# Fitting a helical minibinder to a YlxR domain

An arginine stands just past a proline-containing loop near the N-terminus of the target, a bacterial YlxR domain-containing protein. Its long, positively charged side chain can form both hydrogen bonds and salt bridges, and many other arginines and lysines share the chain with it.

Target sequence: MAEVTNKSRPRHVPQRTCVACRRTTVKRDLVRIVRTPEGTVEIDASGKKSGRGAYLCRAQQCWQSALKKERLDYALKTKLTPAEKEALLQYAHSLPAQSEEG

The starting binder is a helical protein of 94 residues: HLSEREAMRRIRRLLRRYRRILRRLVRRGRLTRRILRRLLRRIKRELDRIAYQVPEETANKIYNYVDDLAENGYFFSTPEVSKLFSEVFYAIFD

Every structure and binding outcome here is a prediction, with no laboratory measurement behind it. Each design is compared with the parent, meaning the best design so far, and all mutations are in the binder. The starting parent has no reliable placement on the target.

## The binder's central helices

What happens with K44V+A51V in helix 2, together with D67F in helix 3?

Result: The design is less likely to bind, by the model. Two charged side chains become hydrophobic and an alanine gains a branch. Neither parent nor variant docks reliably, so the decline cannot be traced to a contact.

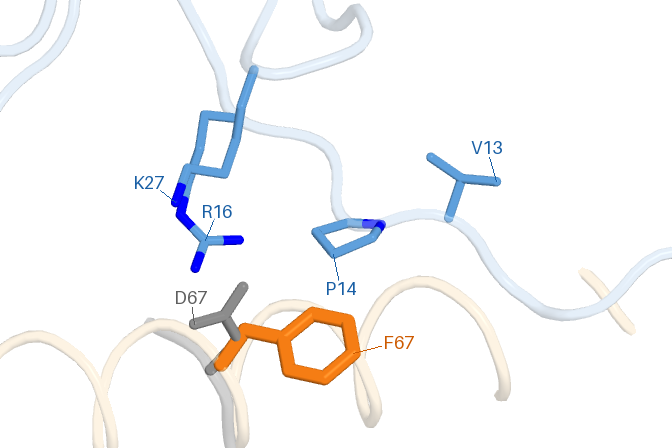
D67F near target V13, P14, R16 and K27, with the old side chain in gray, the new one in orange and target residues in blue. Only one of the repeated predictions is pictured each time, with dashes for its possible hydrogen bonds; the text follows the consensus of the predictions, so the two can differ.

How does L47T+A51V+T78G compare with the parent?

Result: Predicted binding is about the same, and the parent stays. Helix 2 receives β-branched residues, which generally suit helices less well than leucine and alanine, while loop position 78 loses its side chain. The binder's placement remains uncertain.

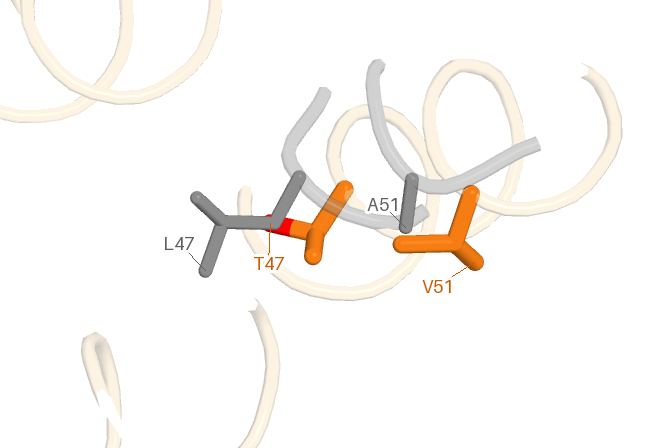
A51V and L47T, with no target residue near enough to draw.

What does D67F do by itself?

Result: It is predicted to bind more weakly. An aromatic ring replaces a carboxylate in helix 3. Losing negative charge may be costly against such a basic target, though there is no dependable complex in which to check that idea.

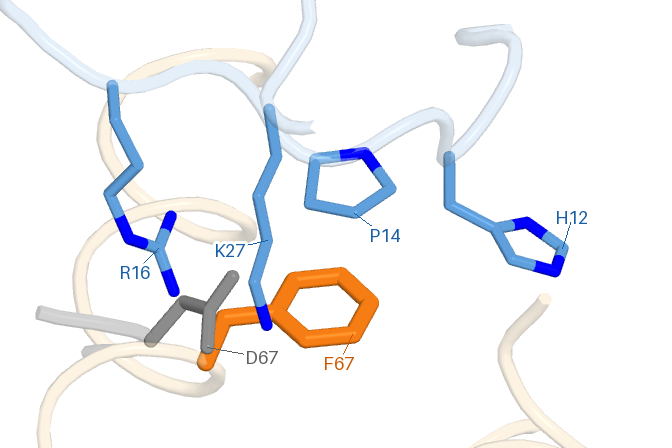
D67F beside target H12, P14, R16 and K27.

How does the binder respond to Y52M+N60K+N72R?

Result: The model makes this design less likely to bind. Helix 2 loses an aromatic ring, and two neutral amides in helix 3 become long, positive side chains. Repulsion from the target is plausible, but the docking is unresolved and the mutations cannot be separated.

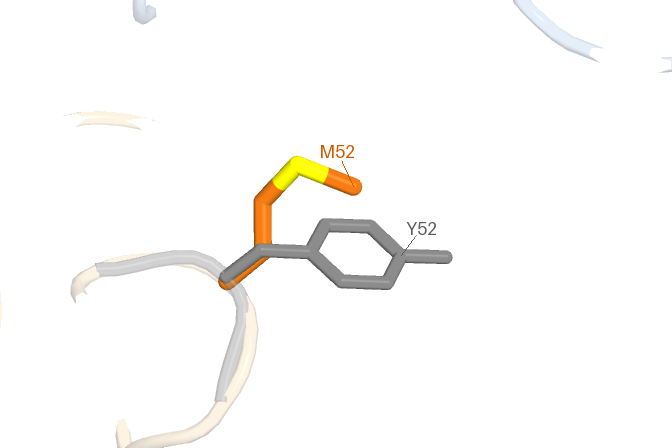
Y52M, with the old binder overlaid on the new pose and no target residue within drawing range.

What follows from Y52L+Y63H+S86E, spread over helices 2, 3 and 4?

Result: Weaker binding is predicted. Two tyrosines give way to smaller residues, and a short serine becomes a long glutamate. The added negative charge is evidently not enough in this combination, and no trustworthy contacts show why.

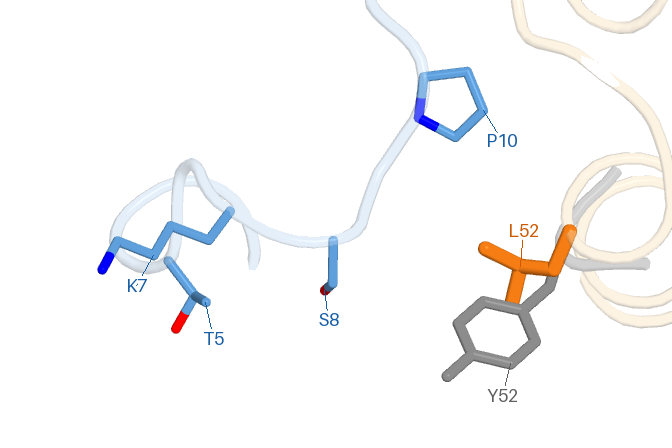
Y52L near target T5, K7, S8 and P10.

What is the effect of the aspartates in P55D+N60D+S86D?

Result: By the model, binding becomes less likely. Acid is added to helices 3 and 4, and a rigid proline leaves the loop before helix 3. The binder still finds no settled position, which suggests that opposite charge alone does not define a binding site.

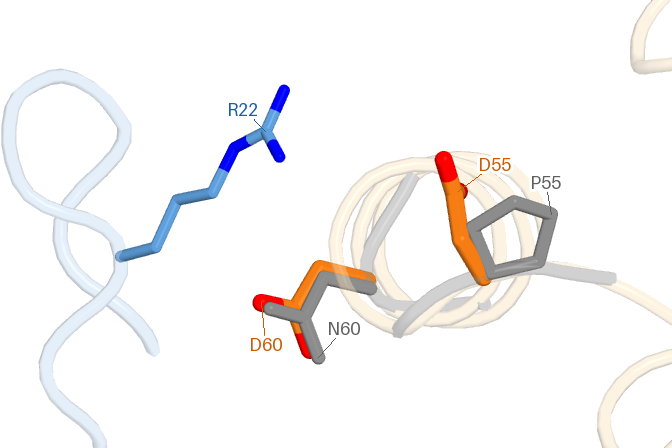
N60D and P55D with target R22, the old binder superimposed on the new pose.

Where does E56D+D67M+D68S, all in helix 3, leave the design?

Result: It is predicted to bind more weakly than the parent. One acid is shortened, and a neighboring pair is neutralized. The decline echoes the earlier replacements of D67, but the other mutations may contribute, and the complex is too uncertain to tell.

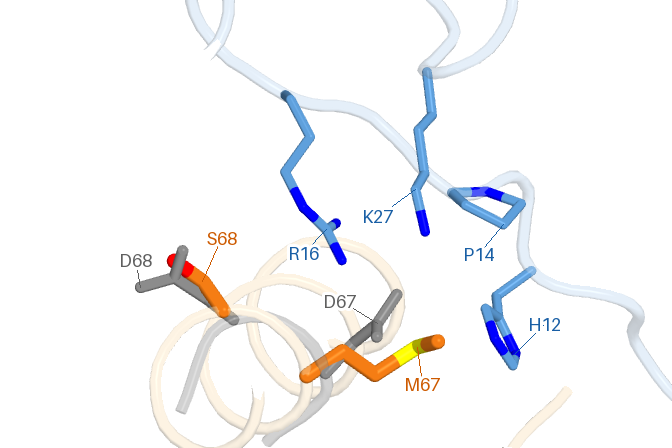
D67M and D68S near target H12, P14, R16 and K27.

## Helix 4 and the end of helix 3

What does K83M do in helix 4?

Result: The design is about as likely to bind, by the model, and the mutation is not kept. Methionine preserves much of lysine's length without its charge. With the binder still undocked, this says little about what the position could do at an interface.

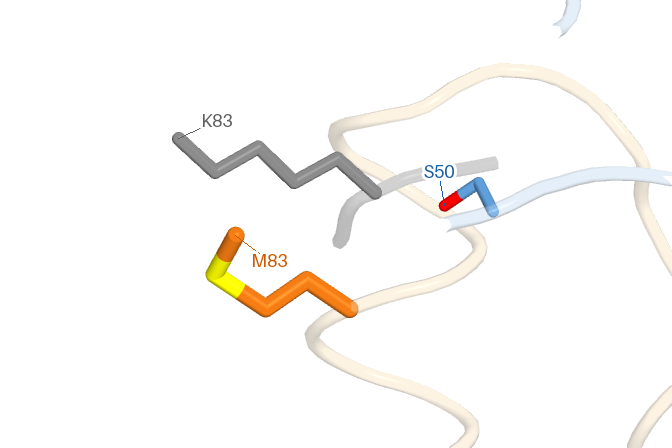
K83M next to target S50.

How does E71F fare near the end of helix 3?

Result: Predicted binding weakens. As with D67F, a single change swaps an acid for a ring that cannot form salt bridges. The target may prefer negative charge along this helix, although no reliable placement identifies a partner.

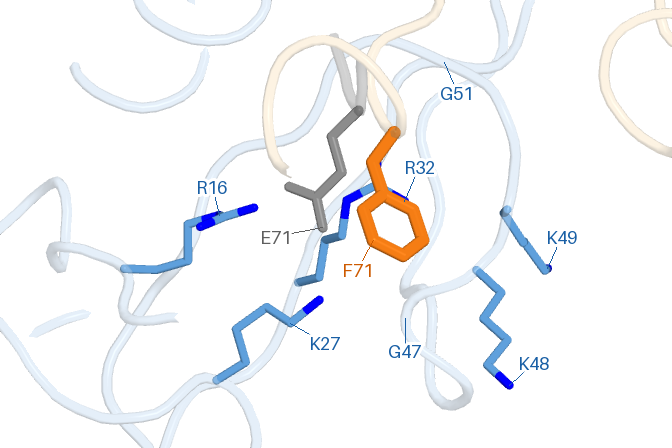
E71F among target R16, K27, R32, G47, K48, K49 and G51.

What comes of N72A+Y90F+F93Y?

Result: This combination is less likely to bind, by the model. Helix 3 loses a hydrogen-bonding amide, while in helix 4 one ring loses a hydroxyl and another gains one. The docking is too doubtful to show which change matters.

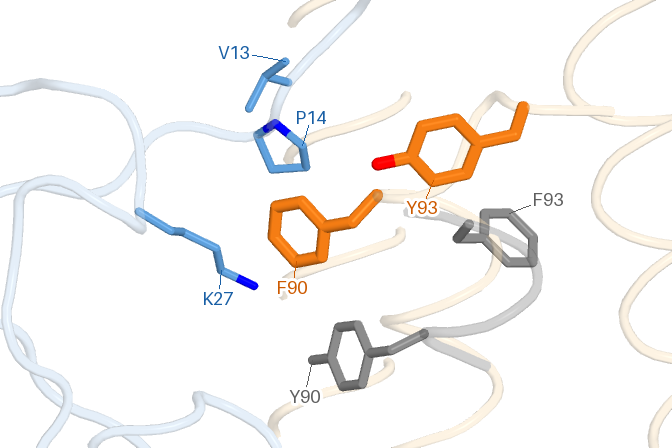
Y90F and F93Y near target V13, P14 and K27, with the old binder overlaid on the new pose.

What happens when Y63K+E71A+D94N are made together?

Result: The prediction is for weaker binding. Helix 3 gains a lysine and loses a glutamate, and the terminal aspartate becomes an amide. Each change makes the binder more positive, a possible handicap here, though no firm contacts support that explanation.

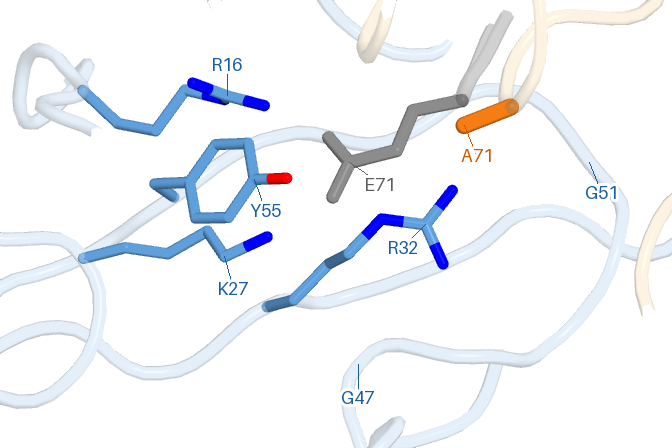
E71A surrounded by target R16, K27, R32, G47, G51 and Y55.

How does E56R+D68N+E71A, along helix 3, compare?

Result: The model rates it less likely to bind. One negative charge is reversed and two are removed, again without a settled complex. Every design lacking E71 has declined, but only E71F isolates that position.

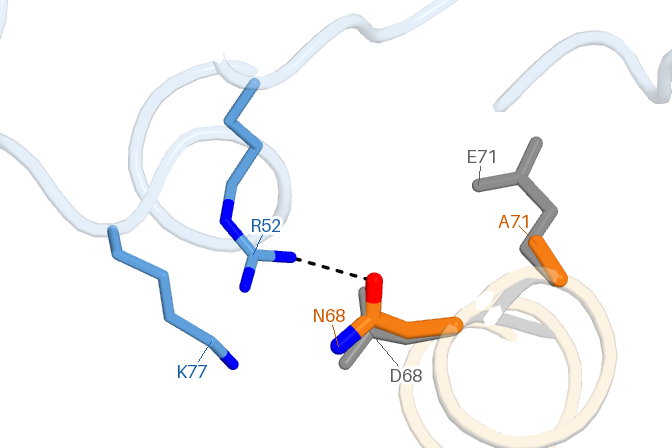
E71A and D68N with target R52 and K77, the old binder superimposed on the new pose.

What does N72F do on its own?

Result: The binder is predicted to bind more weakly. A small polar side chain at the end of helix 3 becomes bulky and nonpolar. Designs carrying arginine or alanine here also declined, so asparagine's size and hydrogen bonding may both matter. The placement is too unsure to confirm this.

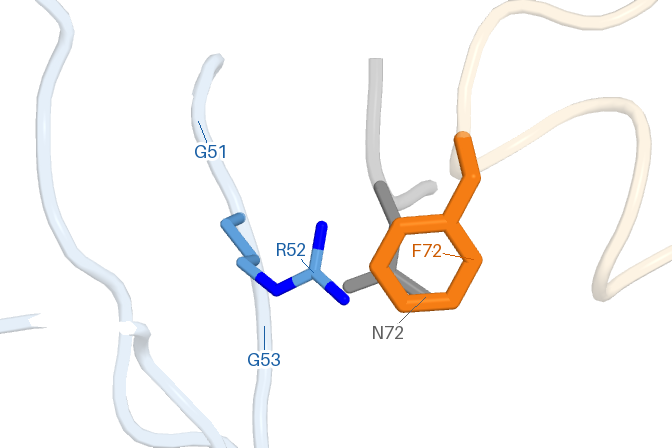
N72F beside target G51, R52 and G53.

## Helix 3 and the surrounding helices

What is the effect of E56Y+A70L in helix 3, joined by F85Y in helix 4?

Result: The design is far more likely to bind, by the model, and becomes the parent, with all three mutations carried forward. The binder now has a defined position. Y56, at the start of helix 3, rests against R9 and P10 in the target's N-terminal loop. An aromatic ring suits that spot in principle, since it can lie along an arginine side chain and against a proline ring.

L70 and Y85 make no persistent contact with the target, though they might help by adjusting how the binder's helices fit together. Y56 offers the most visible explanation, but no design separates its effect from theirs.

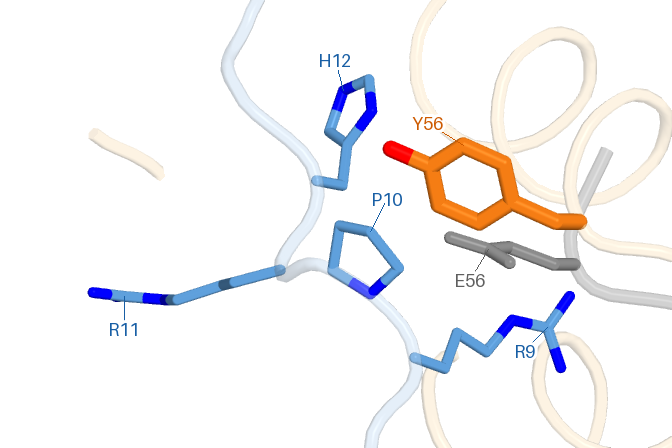
E56Y alongside target R9, P10, R11 and H12.

What does Y18F, which removes a hydroxyl from helix 1, do to this parent?

Result: It is predicted to bind more tightly, and F18 is carried forward in the new parent. Neither ring at this position stays in touch with the target, and the contacts change elsewhere. Binder N72 gains a hydrogen bond to target R32 and shifts its close contact from target R52 to G53. Binder K83 forms a salt bridge with target E38, while the one between binder D94 and target K27 disappears.

The effect therefore seems indirect, perhaps a small change in how the helices settle. The contacts do not reveal how it is transmitted.

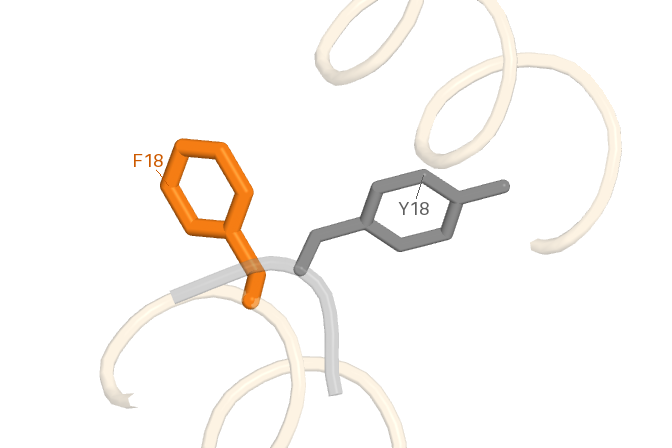
Y18F, with no target residue close enough to be shown.

## The interface around binder position 67

What does D67F do in a parent that has a defined position on the target?

Result: Binding is predicted to be weaker. In the parent, D67 lies against target P14 and R16, holding R16 through a salt bridge and a backbone hydrogen bond. F67 still touches both residues but makes neither bond. Binder D68 also loses its contact and salt bridge with R16, and N72 loses its hydrogen bond to target R32.

In exchange, binder K83 meets target S50, and D94 regains its salt bridge with target K27. These gains apparently cannot make up for the disrupted polar network.

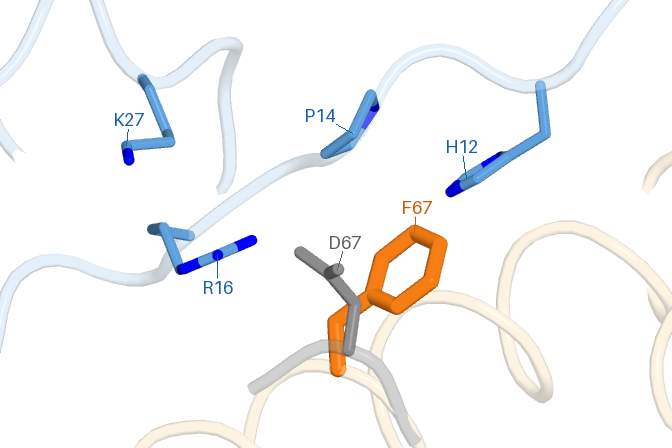
D67F with target H12, P14, R16 and K27.

How does D67F fare with changes in helix 2 and a loop, as K44V+D67F+F76E?

Result: This design is less likely to bind, by the model. Positions 44 and 76 have no lasting target contact before or after. F67 retains only the contact with target P14, giving up all of the aspartate's interactions with R16. Binder D68 again lets go of R16, and N72 of target R32, although E71 gains a close contact with target Y55. The new acid at 76 does not stand in for the one removed at 67.

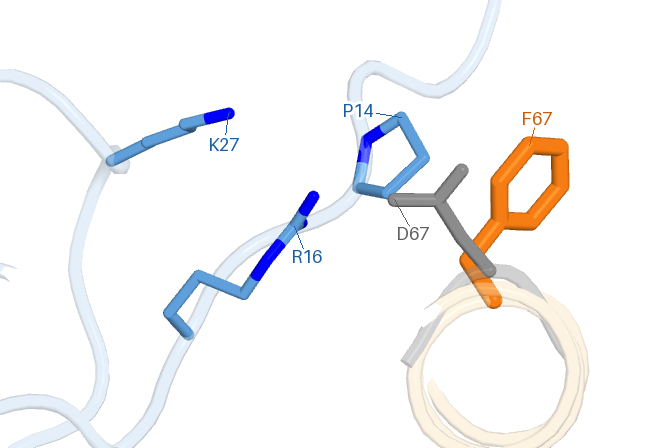
D67F near target P14, R16 and K27.

What happens with A51V+D67F+V81E?

Result: The model predicts weaker binding. V51 in helix 2 keeps alanine's backbone hydrogen bond to target R9, a bond that needs no particular side chain. Position 81 in helix 4 makes no regular target contact as either residue. F67 touches target P14, R16 and now K27, yet lacks the aspartate's salt bridge and hydrogen bond to R16. The hydrogen bonds from binder N72 to target R32 and from Y90 to the backbone of target G47 are also lost.

Here D68 keeps its hold on R16 and the design still declines. The ring's wider contact seems a poor substitute for charge pairing at 67.

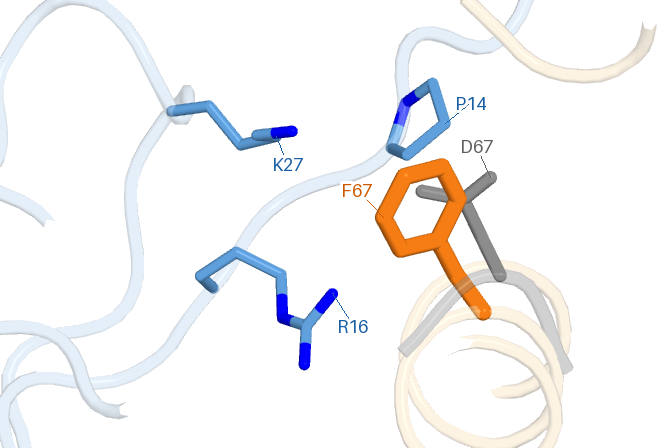
D67F next to target P14, R16 and K27.

## What the target wants from a binder

The best design overall carries Y18F+E56Y+A70L+F85Y. It is far more likely to bind than the start, by the model, and its interface is predicted with confidence.

Final sequence: HLSEREAMRRIRRLLRRFRRILRRLVRRGRLTRRILRRLLRRIKRELDRIAYQVPYETANKIYNYVDDLLENGYFFSTPEVSKLYSEVFYAIFD

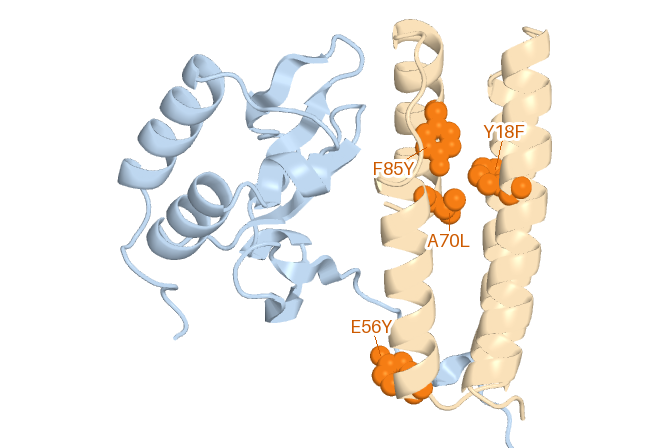
The whole final complex, with the target pale blue, the binder pale orange and side chains that differ from the start as orange spheres.

The predictions favor an acidic patch on helix 3. Binder D67 and D68 pair with target R16, while E71 forms salt bridges with target R16, K27 and R32 and a hydrogen bond to Y55. Beside them, N72 hydrogen bonds to target R32, R52 and G53, a role suited to a compact polar side chain.

Along the target's N-terminal loop, the modelled interface uses rings and amides. Binder Y52 and Y56 lie against target R9, with Y56 also covering P10, and the backbone at A51 and V54 bonds to R9. Binder Y63 rests on target H12, while N60 and N64 hydrogen bond to it, and N64 also bonds to Q15.

Helix 4 supplies the other flank. Binder P79 and S82 meet target P37, S82 and S86 bond to target S50, and K83 pairs with target E38. Binder Y90 lies against target K48 and bonds to the backbone of G47. These side-chain roles come from the predicted structure and are not individually tested in the docked binder.

The predictions argue most clearly against phenylalanine at 67, and also against it at 71 and 72, though those two tests precede a reliable docking. They give no support to adding acids indiscriminately. They favor keeping carboxylates where they meet the target's basic side chains, along with Y56, L70 and Y85 as a set, and F18 away from the interface.